User: The target is holo-[acyl-carrier-protein] synthase from a Marinimicrobia bacterium: MTSKIFIGTDIVQIERIRTLLSSENDKFVSKVFTENEASYCKSKANPSIHFAGRFAAKEAIKKCILSSSVIDSLDFKDIEVLPKSNGAPTVTKINKIPYSDLQVSISHEKDYAIAMAMILL

The starting nanobody, numbered sequentially along the chain, is: EVQLVESGGGLVQAGGSLRLSCVASGIINDDSWLAWYRQPPGNERDWVATIFRDLSVYADSVKGRFTVSRDNAKNTLYLQMNSLEPEDTATYYCWDEKRKIWGQGTLVTVSS

Backbone model:
């Protein structure tokens, strides 16, 4: 019986996210983000950056879990990433996946958001 | 082939408790990835709880009221359901993630 570490990364072009957010039907937001995430991101001066960061984080987490081979599907809305009191991103909810530890980090540059995730099972 | 058989469902008044069992015809051990799902009448099957080794995770709607556990010696998965609400009315299914198999389901009806 050994615990194993799995990692995942993702990089997202912020302009791609901005284009998806300007869609009239809001399907992207309702399919990918929890209500708490959407409310948080919309409250920021530049929502596109924060949505892109969360999108990259969720993709990194999904890759992390898929690498473990313990589950073959996880919806974006099964994952919630919100800031701690110090502003750092944290996974506040993840459905279906019991874990010992789950960490996420987000960074962005002018054109891109990147995220890394690590899960200990 | 391995089969899963749920039992323990029934009619209970709101505020009551039930314990569901899921017996596997094959081996359940610490590496088993087991879950409970439920299907309310006329709705899709919803995830309830997952257990892996000593780790468990619960849907928000059942946290604090439901407890998943297993007895490897009996190849059995349990769901202890307390403080039942009418919204908990559903057919409850167990799921083995690695084997990709469902049980037949057991009906829980919670009356107000």
């Amino acid at each position: 019986m050994t615990s194993k570490i799995f990692i995942g990364t993702d990089i997202v072009q912020i302009e791609r996210i901005r284009t998806l957010l300007s869609s009239e039907n809001d399907k992207f937001v309702s399919k990918v983000f929890t209500e708490n995430e959407a409310s948080y991101c919309k409250s920021k001066a530049n929502p596109s950056i924060h949505f892109a960061g969360r999108f990259a984080a969720k993709e990194a987490i999904k890759k992390c879990i898929l690498s473990s081979s313990v589950i073959d599907s996880l919806d974006f809305k099964d994952i919630e990433v919100l800031p701690k009191s110090n502003g750092a991103p944290t996974v506040t909810k993840i459905n279906k996946i019991p874990y010992s530890d789950l960490q996420v980090s987000i960074s962005h540059e002018k054109d891109y958001a990147i995220a890394m995730a690590m899960i200990l099972l | 082939e391995v089969q899963l058989v749920e039992s323990g469902g029934g009619l209970v008044q709101a505020g009551g408790s039930l314990r569901l069992s899921c017996v596997a015809s094959g081996i359940i051990n610490d590496d088993s990835w087991l879950a409970w799902y439920r299907q309310p009448p006329g709705n899709e099957r919803d995830w309830v709880a997952t257990i892996f080794r000593d780790l468990s995770v619960y849907a928000d709607s059942v946290k604090g009221r439901f407890t998943v556990s297993r007895d490897n010696a009996k190849n059995t998965l349990y769901l202890q359901m307390n403080s039942l609400e009418p919204e908990d009315t559903a057919t409850y299914y167990c799921w083995d993630e690695k084997r990709k198999i469902w049980g037949q389901g057991t009906l829980v009806t919670v009356s107000s």

Reply: Every structure and binding effect here comes from computation, not experiment.

User: What verdict would you give S56T with V57N, both in CDR2?

Reply: Favourable; predicted binding goes up, and this becomes the template. Val57 rested against the target's Lys96, Ile97 and Pro98. Asn57 keeps the latter two contacts, and its amide hydrogen-bonds to the backbone of target Ile94 and Ile97. Binder Leu55 also reaches target Leu121. Thr56, like the serine, only grazes Pro98, so the new bonds are a plausible but unisolated cause.

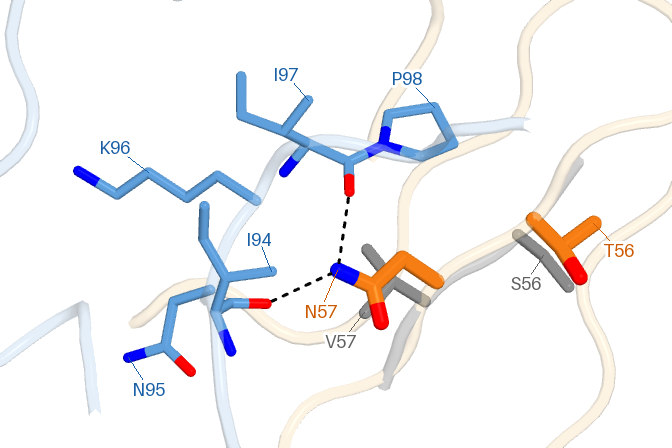
V57N and S56T near target Ile94 to Pro98, with old side chains gray, new ones orange and target residues blue. Here and below, any dashes link polar atoms that lie close in one sampled model; only those that persist from model to model count as bonds in the text.

User: How would you characterise the impact of R53Y and T56L, in CDR2, on the bound state?

Reply: The modelled bound state is destabilised, so the template stays. Arg53 only brushed target Thr2. The nanobody now sits differently, with Tyr53 against target Lys31 and Phe76, and Leu56 without a steady partner.

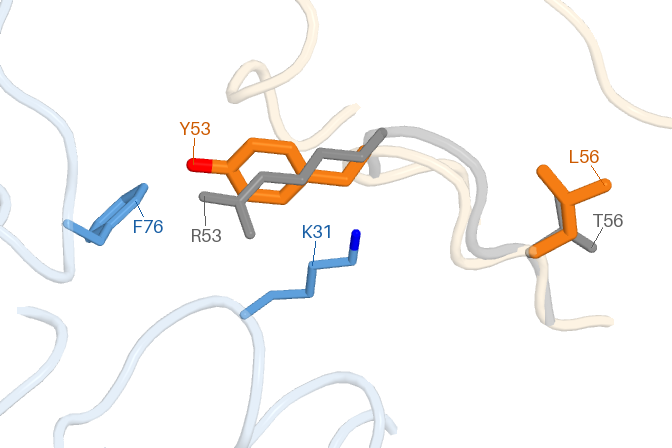
R53Y and T56L with target Lys31 and Phe76, the old binder overlaid on the new pose.

User: What's the likely effect of F52N and L55Y, in the same loop?

Reply: Likely a large loss in binding, with no reliable pose predicted. Phe52 hardly touched the target, but Leu55 nestled against its Pro98, Tyr99, Ser100 and Leu121. A tyrosine may be too bulky there, though the asparagine could share the blame.

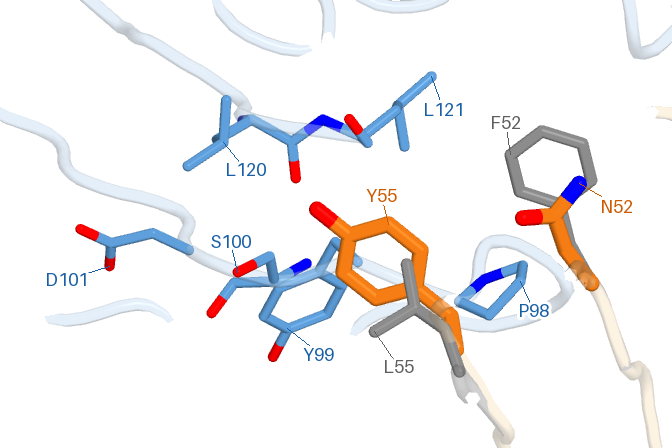
L55Y and F52N overlaid on the earlier pose, near target Pro98 to Asp101 and Leu121.

User: What's your verdict on N57E with the CDR3 mutation E97A?

Reply: Neutral; predicted binding is flat, and neither is kept. Glu57 still meets target Ile97 and Pro98 but loses the backbone bonds. Ala97 gives up contact with target Ile71 while removing a negative charge near target Asp72. Binder Phe52 and Arg53 also engage Leu121, so gains and losses may cancel.

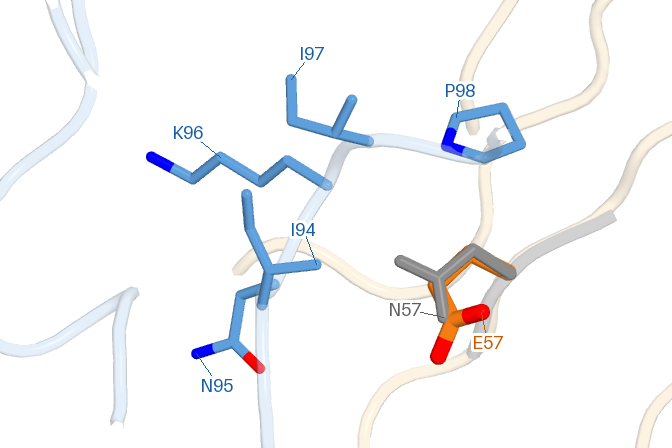
N57E beside target Ile94 to Pro98.

User: How do R53Y and T56D affect the bound state?

Reply: It is strongly destabilised in the prediction. The pose shifts, with Tyr53 on target Lys31 and Asp56 moving from Pro98 to skim Glu24. Tyr53 is common to both rounds with a shifted pose, which makes it the suspect.

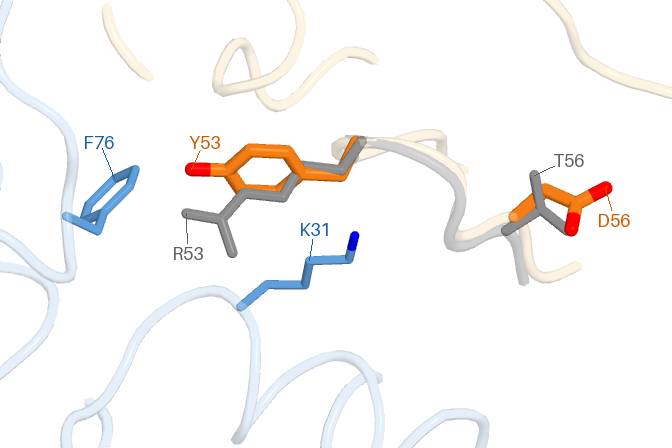
R53Y and T56D with target Lys31 and Phe76, the old binder overlaid on the new pose.

User: What's the likely effect of L55F with N57S?

Reply: Likely a large loss in binding; no dependable pose emerges. A ring may again fit poorly where Leu55 lay along target Pro98 to Ser100, and serine may be too short to make Asn57's backbone bonds.

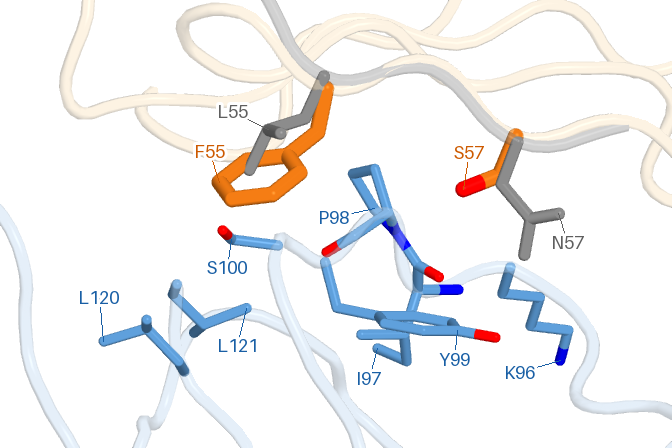
L55F and N57S overlaid on the earlier pose, near target Lys96 to Ser100 and Leu121.

User: What verdict would you give W33H, in CDR1, with E97I?

Reply: Unfavourable; predicted binding goes down. Trp33 covered target Val70, Ile97 and Pro98, whereas the smaller, more polar His33 reaches only Val70. The binder's Ile97 removes the charge near target Asp72 but loses the hold on Ile71 and just skims Val70. Either could be responsible.

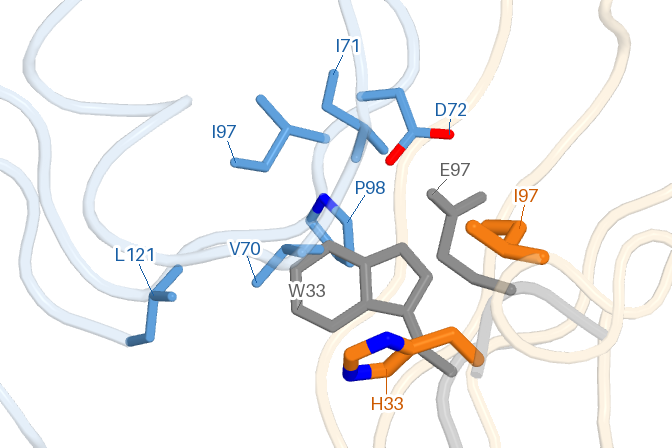
W33H and E97I near target Val70 to Asp72, Ile97 and Pro98.

User: How would you characterise the impact of N57V and E97P?

Reply: The modelled bound state is essentially unaltered, so the template stays. Val57 trades the backbone bonds for its original nonpolar contacts, while Pro97 keeps touching target Ile71 without the charge. Elsewhere, binder Asp30 gains target Met1 and Trp33 gains Ile71, but Leu55 loses Leu121. Asparagine at 57 is apparently not indispensable.

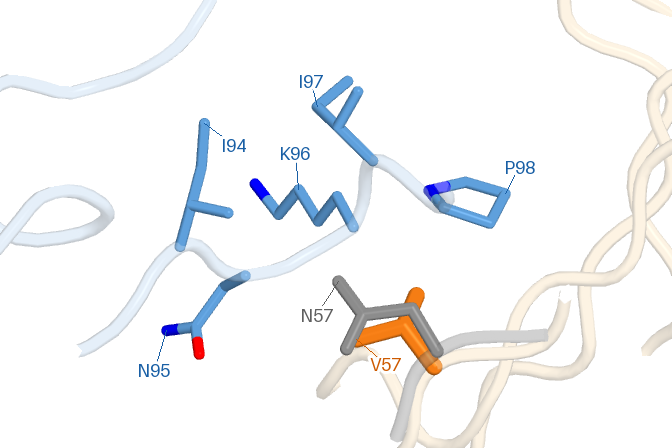
N57V beside target Ile94 to Pro98.

User: What's the likely effect of T56V with E97M?

Reply: Likely no real change in binding. Val56 grazes target Pro98 as threonine did. Met97 drops the charge but only brushes target Val70 and Ile71, so relieving the repulsion from Asp72 seems insufficient by itself.

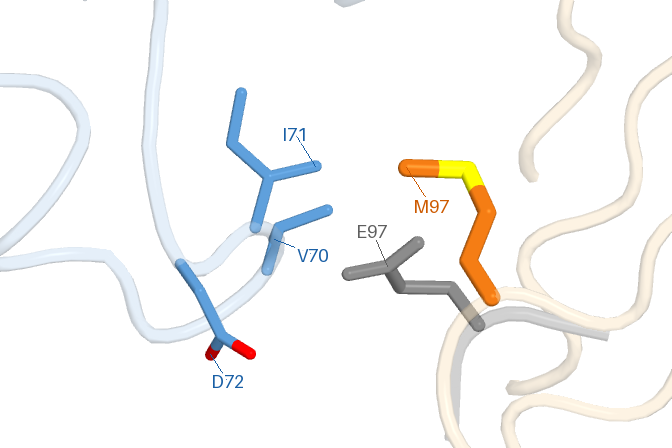
E97M near target Val70, Ile71 and Asp72.

User: What's your verdict on F52Y with E97Y?

Reply: Favourable; predicted binding goes up, and both enter the template. Glu97 touched target Ile71 but put a like charge beside Asp72. Tyr97 is neutral and lays its ring against both Val70 and Ile71, which suits that nonpolar patch. Tyr52 adds only faint contacts with target Lys4 and Leu121. Position 97 looks the likelier contributor, although this round cannot separate them.

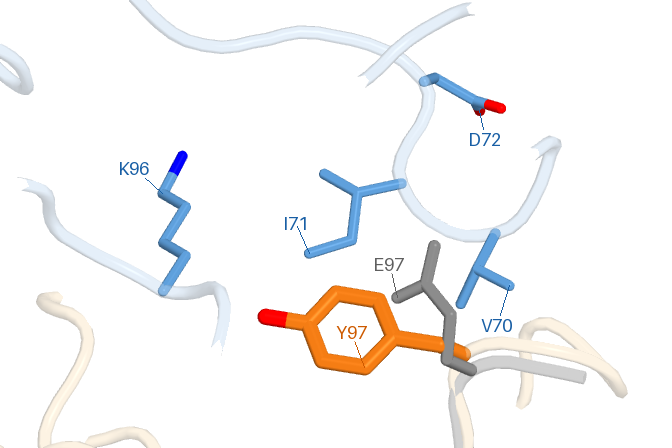
E97Y near target Val70, Ile71, Asp72 and Lys96.

User: What do L55V and N57T do to the bound state?

Reply: It is predicted to be strongly destabilised, with no trustworthy pose. Both side chains now branch next to the backbone. Valine may fall short of Leu55's contacts with target Pro98 to Ser100 and Leu121, and threonine may miss Asn57's hydrogen bonds.

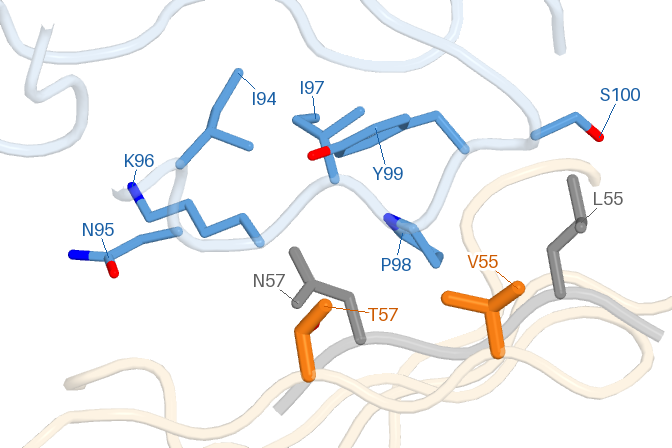
N57T and L55V near target Ile94 to Ser100.

User: What's the likely effect of T50E with Y52Q, in CDR2?

Reply: Likely a large loss in binding, and no convincing pose is found. Thr50 donated a hydrogen bond to the backbone of target Lys96 and sat against Pro98. Glutamate is longer, charged and normally unable to donate that bond. Gln52 also removes a ring, though one with only light contacts.

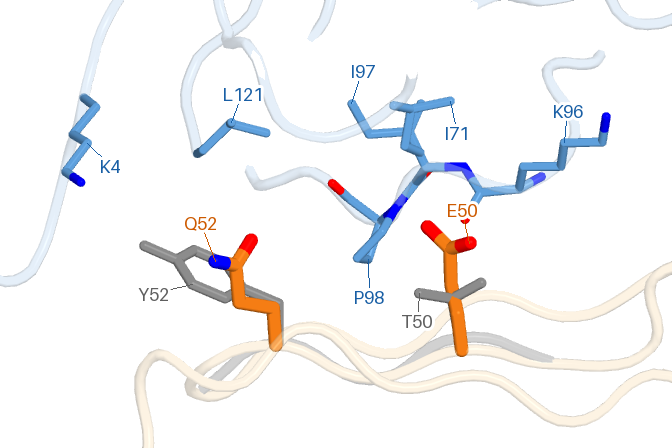
T50E and Y52Q overlaid on the earlier pose, near target Lys96 to Pro98 and Leu121.

User: What verdict would you give W33V alone?

Reply: Favourable; predicted binding goes up, and Val33 joins the template. Trp33 spanned target Val70, Ile97, Pro98 and Leu121, while valine touches only Val70. However, binder Tyr52 now settles on Val70, and Lys98 in CDR3 hydrogen-bonds to the backbone of target Ser69. Removing the bulky ring perhaps lets these neighbours fit better.

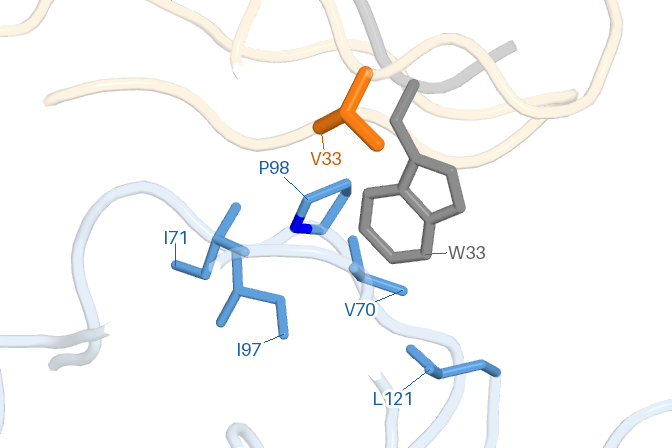
W33V near target Val70, Ile71, Ile97, Pro98 and Leu121.

User: How would you characterise the impact of V33T?

Reply: The computed bound state is about unaltered, so valine stays. Threonine has a similar shape, keeps the contact with target Val70 and adds a hydrogen bond to its backbone. Binder Lys98 exchanges its Ser69 bond for contact with Val70, which may offset that.

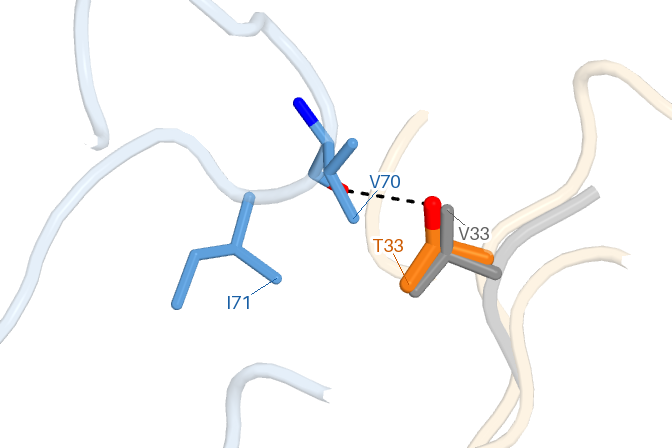
V33T beside target Val70 and Ile71.

User: What's the likely effect of T50D with Y52F?

Reply: Likely a large loss in binding, without a reliable pose. Aspartate, like glutamate, is a poor substitute for the hydroxyl that bonded to target Lys96's backbone. Phe52 also strips the hydroxyl from the ring lying on target Val70, so the causes are entangled.

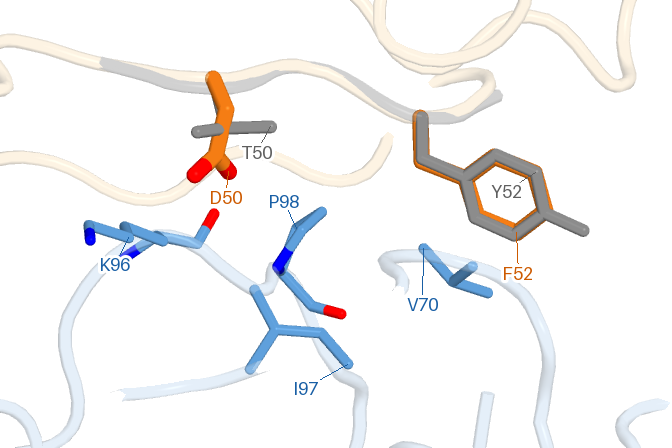
Y52F and T50D overlaid on the earlier pose, near target Val70 and Lys96 to Pro98.

User: What's your verdict on T56L alone?

Reply: Neutral; predicted binding is flat, and threonine stays. Both residues merely graze target Pro98. That tolerance adds to the suspicion that Tyr53 caused the earlier loss with T56L, although the template has since changed.

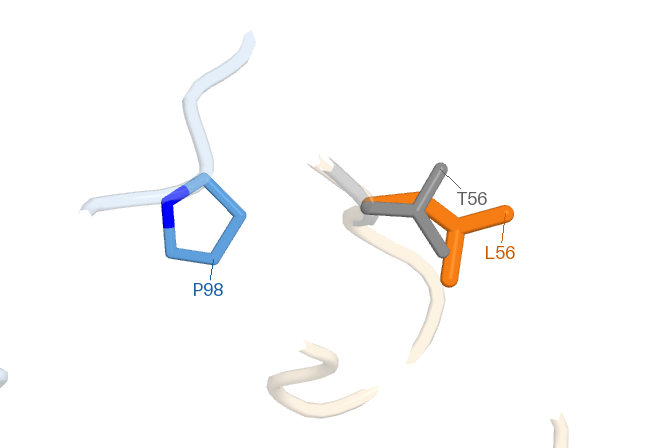
T56L beside target Pro98.

User: How do Y52F and R53Q affect the bound state?

Reply: The modelled bound state is strongly destabilised, and the nanobody relocates. Phe52 leaves target Val70 for Leu82, Pro83, Lys84, Thr90 and Thr92, while Gln53 skims Pro83 to Ser85. Arg53 only brushed target Met1, and phenylalanine served at 52 in earlier templates, so the old contacts don't explain a loss this large.

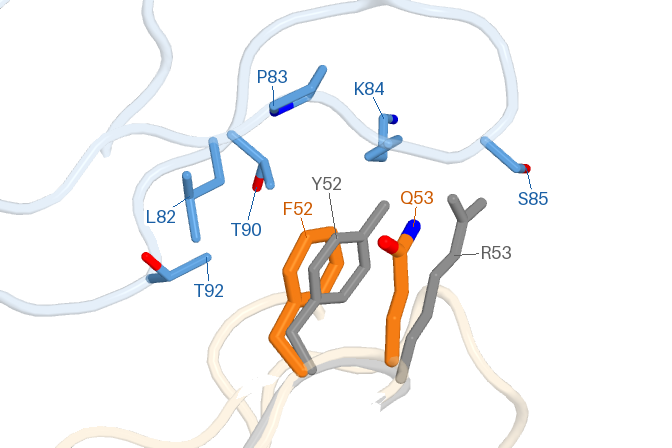
Y52F and R53Q near target Leu82 to Ser85, Thr90 and Thr92, the old binder overlaid on the new pose.

User: What's the likely effect of N57A with Y97E?

Reply: Likely a large loss in binding, in a different pose. Ala57 cannot make the amide's backbone bonds and ends up on target Lys27 and Phe28. Glu97 leaves target Ile71, forming a salt bridge with Arg16 and a hydrogen bond with Thr19, but lying near Glu15. Weakening two anchors together probably undoes the original arrangement.

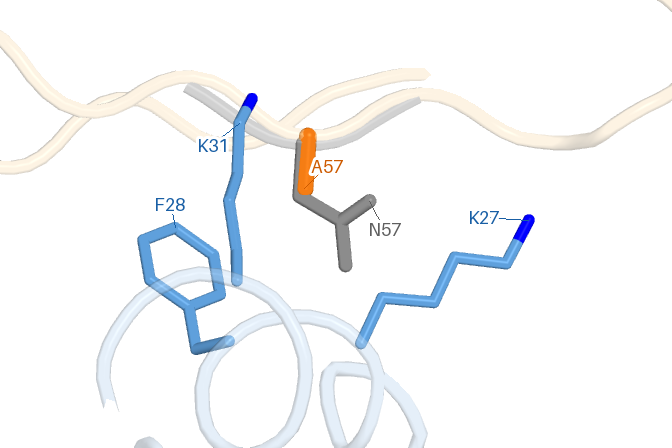
N57A near target Lys27, Phe28 and Lys31, the old binder overlaid on the new pose.

User: What verdict would you give V33I with Y97I?

Reply: Very unfavourable; predicted binding falls sharply. The binder's Ile33 still meets target Val70 and its Ile97 still meets Ile71, but Lys98 loses its bond to target Ser69. That bond also vanished with V33T at no clear cost, so the contacts don't account for this drop.

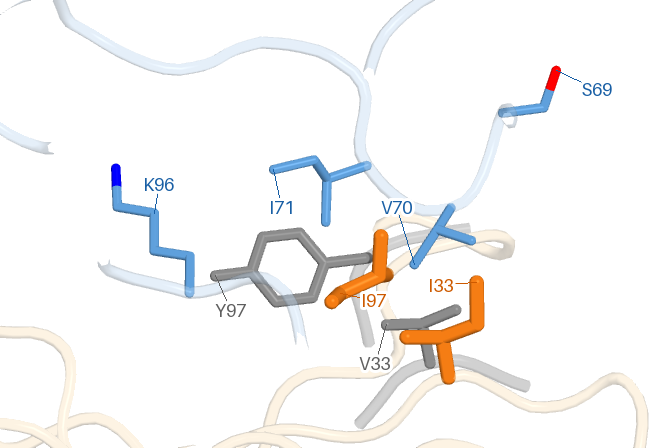
Y97I and V33I near target Ser69 to Ile71 and Lys96.

User: Which design comes out best?

Reply: The template carrying W33V, F52Y, S56T, V57N and E97Y. It is predicted to bind far better than the starting nanobody, with a confidently modelled interface: EVQLVESGGGLVQAGGSLRLSCVASGIINDDSVLAWYRQPPGNERDWVATIYRDLTNYADSVKGRFTVSRDNAKNTLYLQMNSLEPEDTATYYCWDYKRKIWGQGTLVTVSS

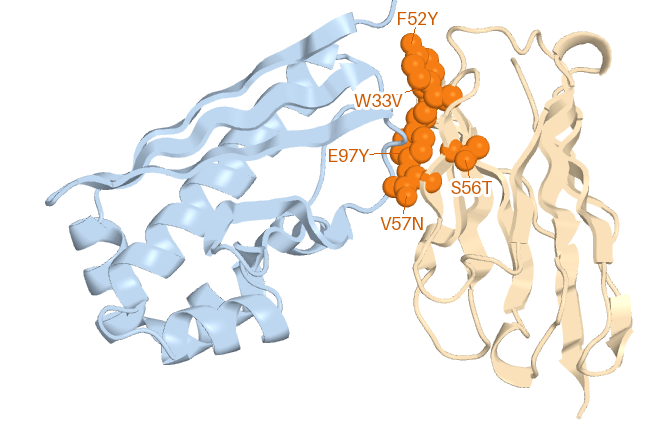
The final complex, with the target pale blue, the binder pale orange and the mutated side chains as orange spheres.

User: What does this target want from a binder?

Reply: The predictions favour gripping two stretches of it. Along target Ile94 to Ser100, they favour a small hydroxyl at binder position 50 to bond with Lys96's backbone, leucine at 55 against Pro98 to Ser100 and Leu121, and asparagine at 57 for further backbone bonds. Valine or glutamate at 57 was tolerated when Glu97 was replaced too. Framework Trp47 adds contact with target Asn95 and Lys96.

At target Ser69 to Asp72, they favour a compact valine or threonine at binder position 33 and tyrosine at 52, both on Val70, and tyrosine at 97 on Ile71. Binder Lys98 bonds to Ser69's backbone, and Lys100 forms a salt bridge with Asp72. Position 56 contributes little and accepts several uncharged side chains.

The predictions argue against acids at 50, rings or valine at 55, replacing Arg53, and glutamate or isoleucine at 97. Those warnings come from paired mutations, so they are less certain than the predicted benefit of shrinking Trp33 to valine beside Tyr52.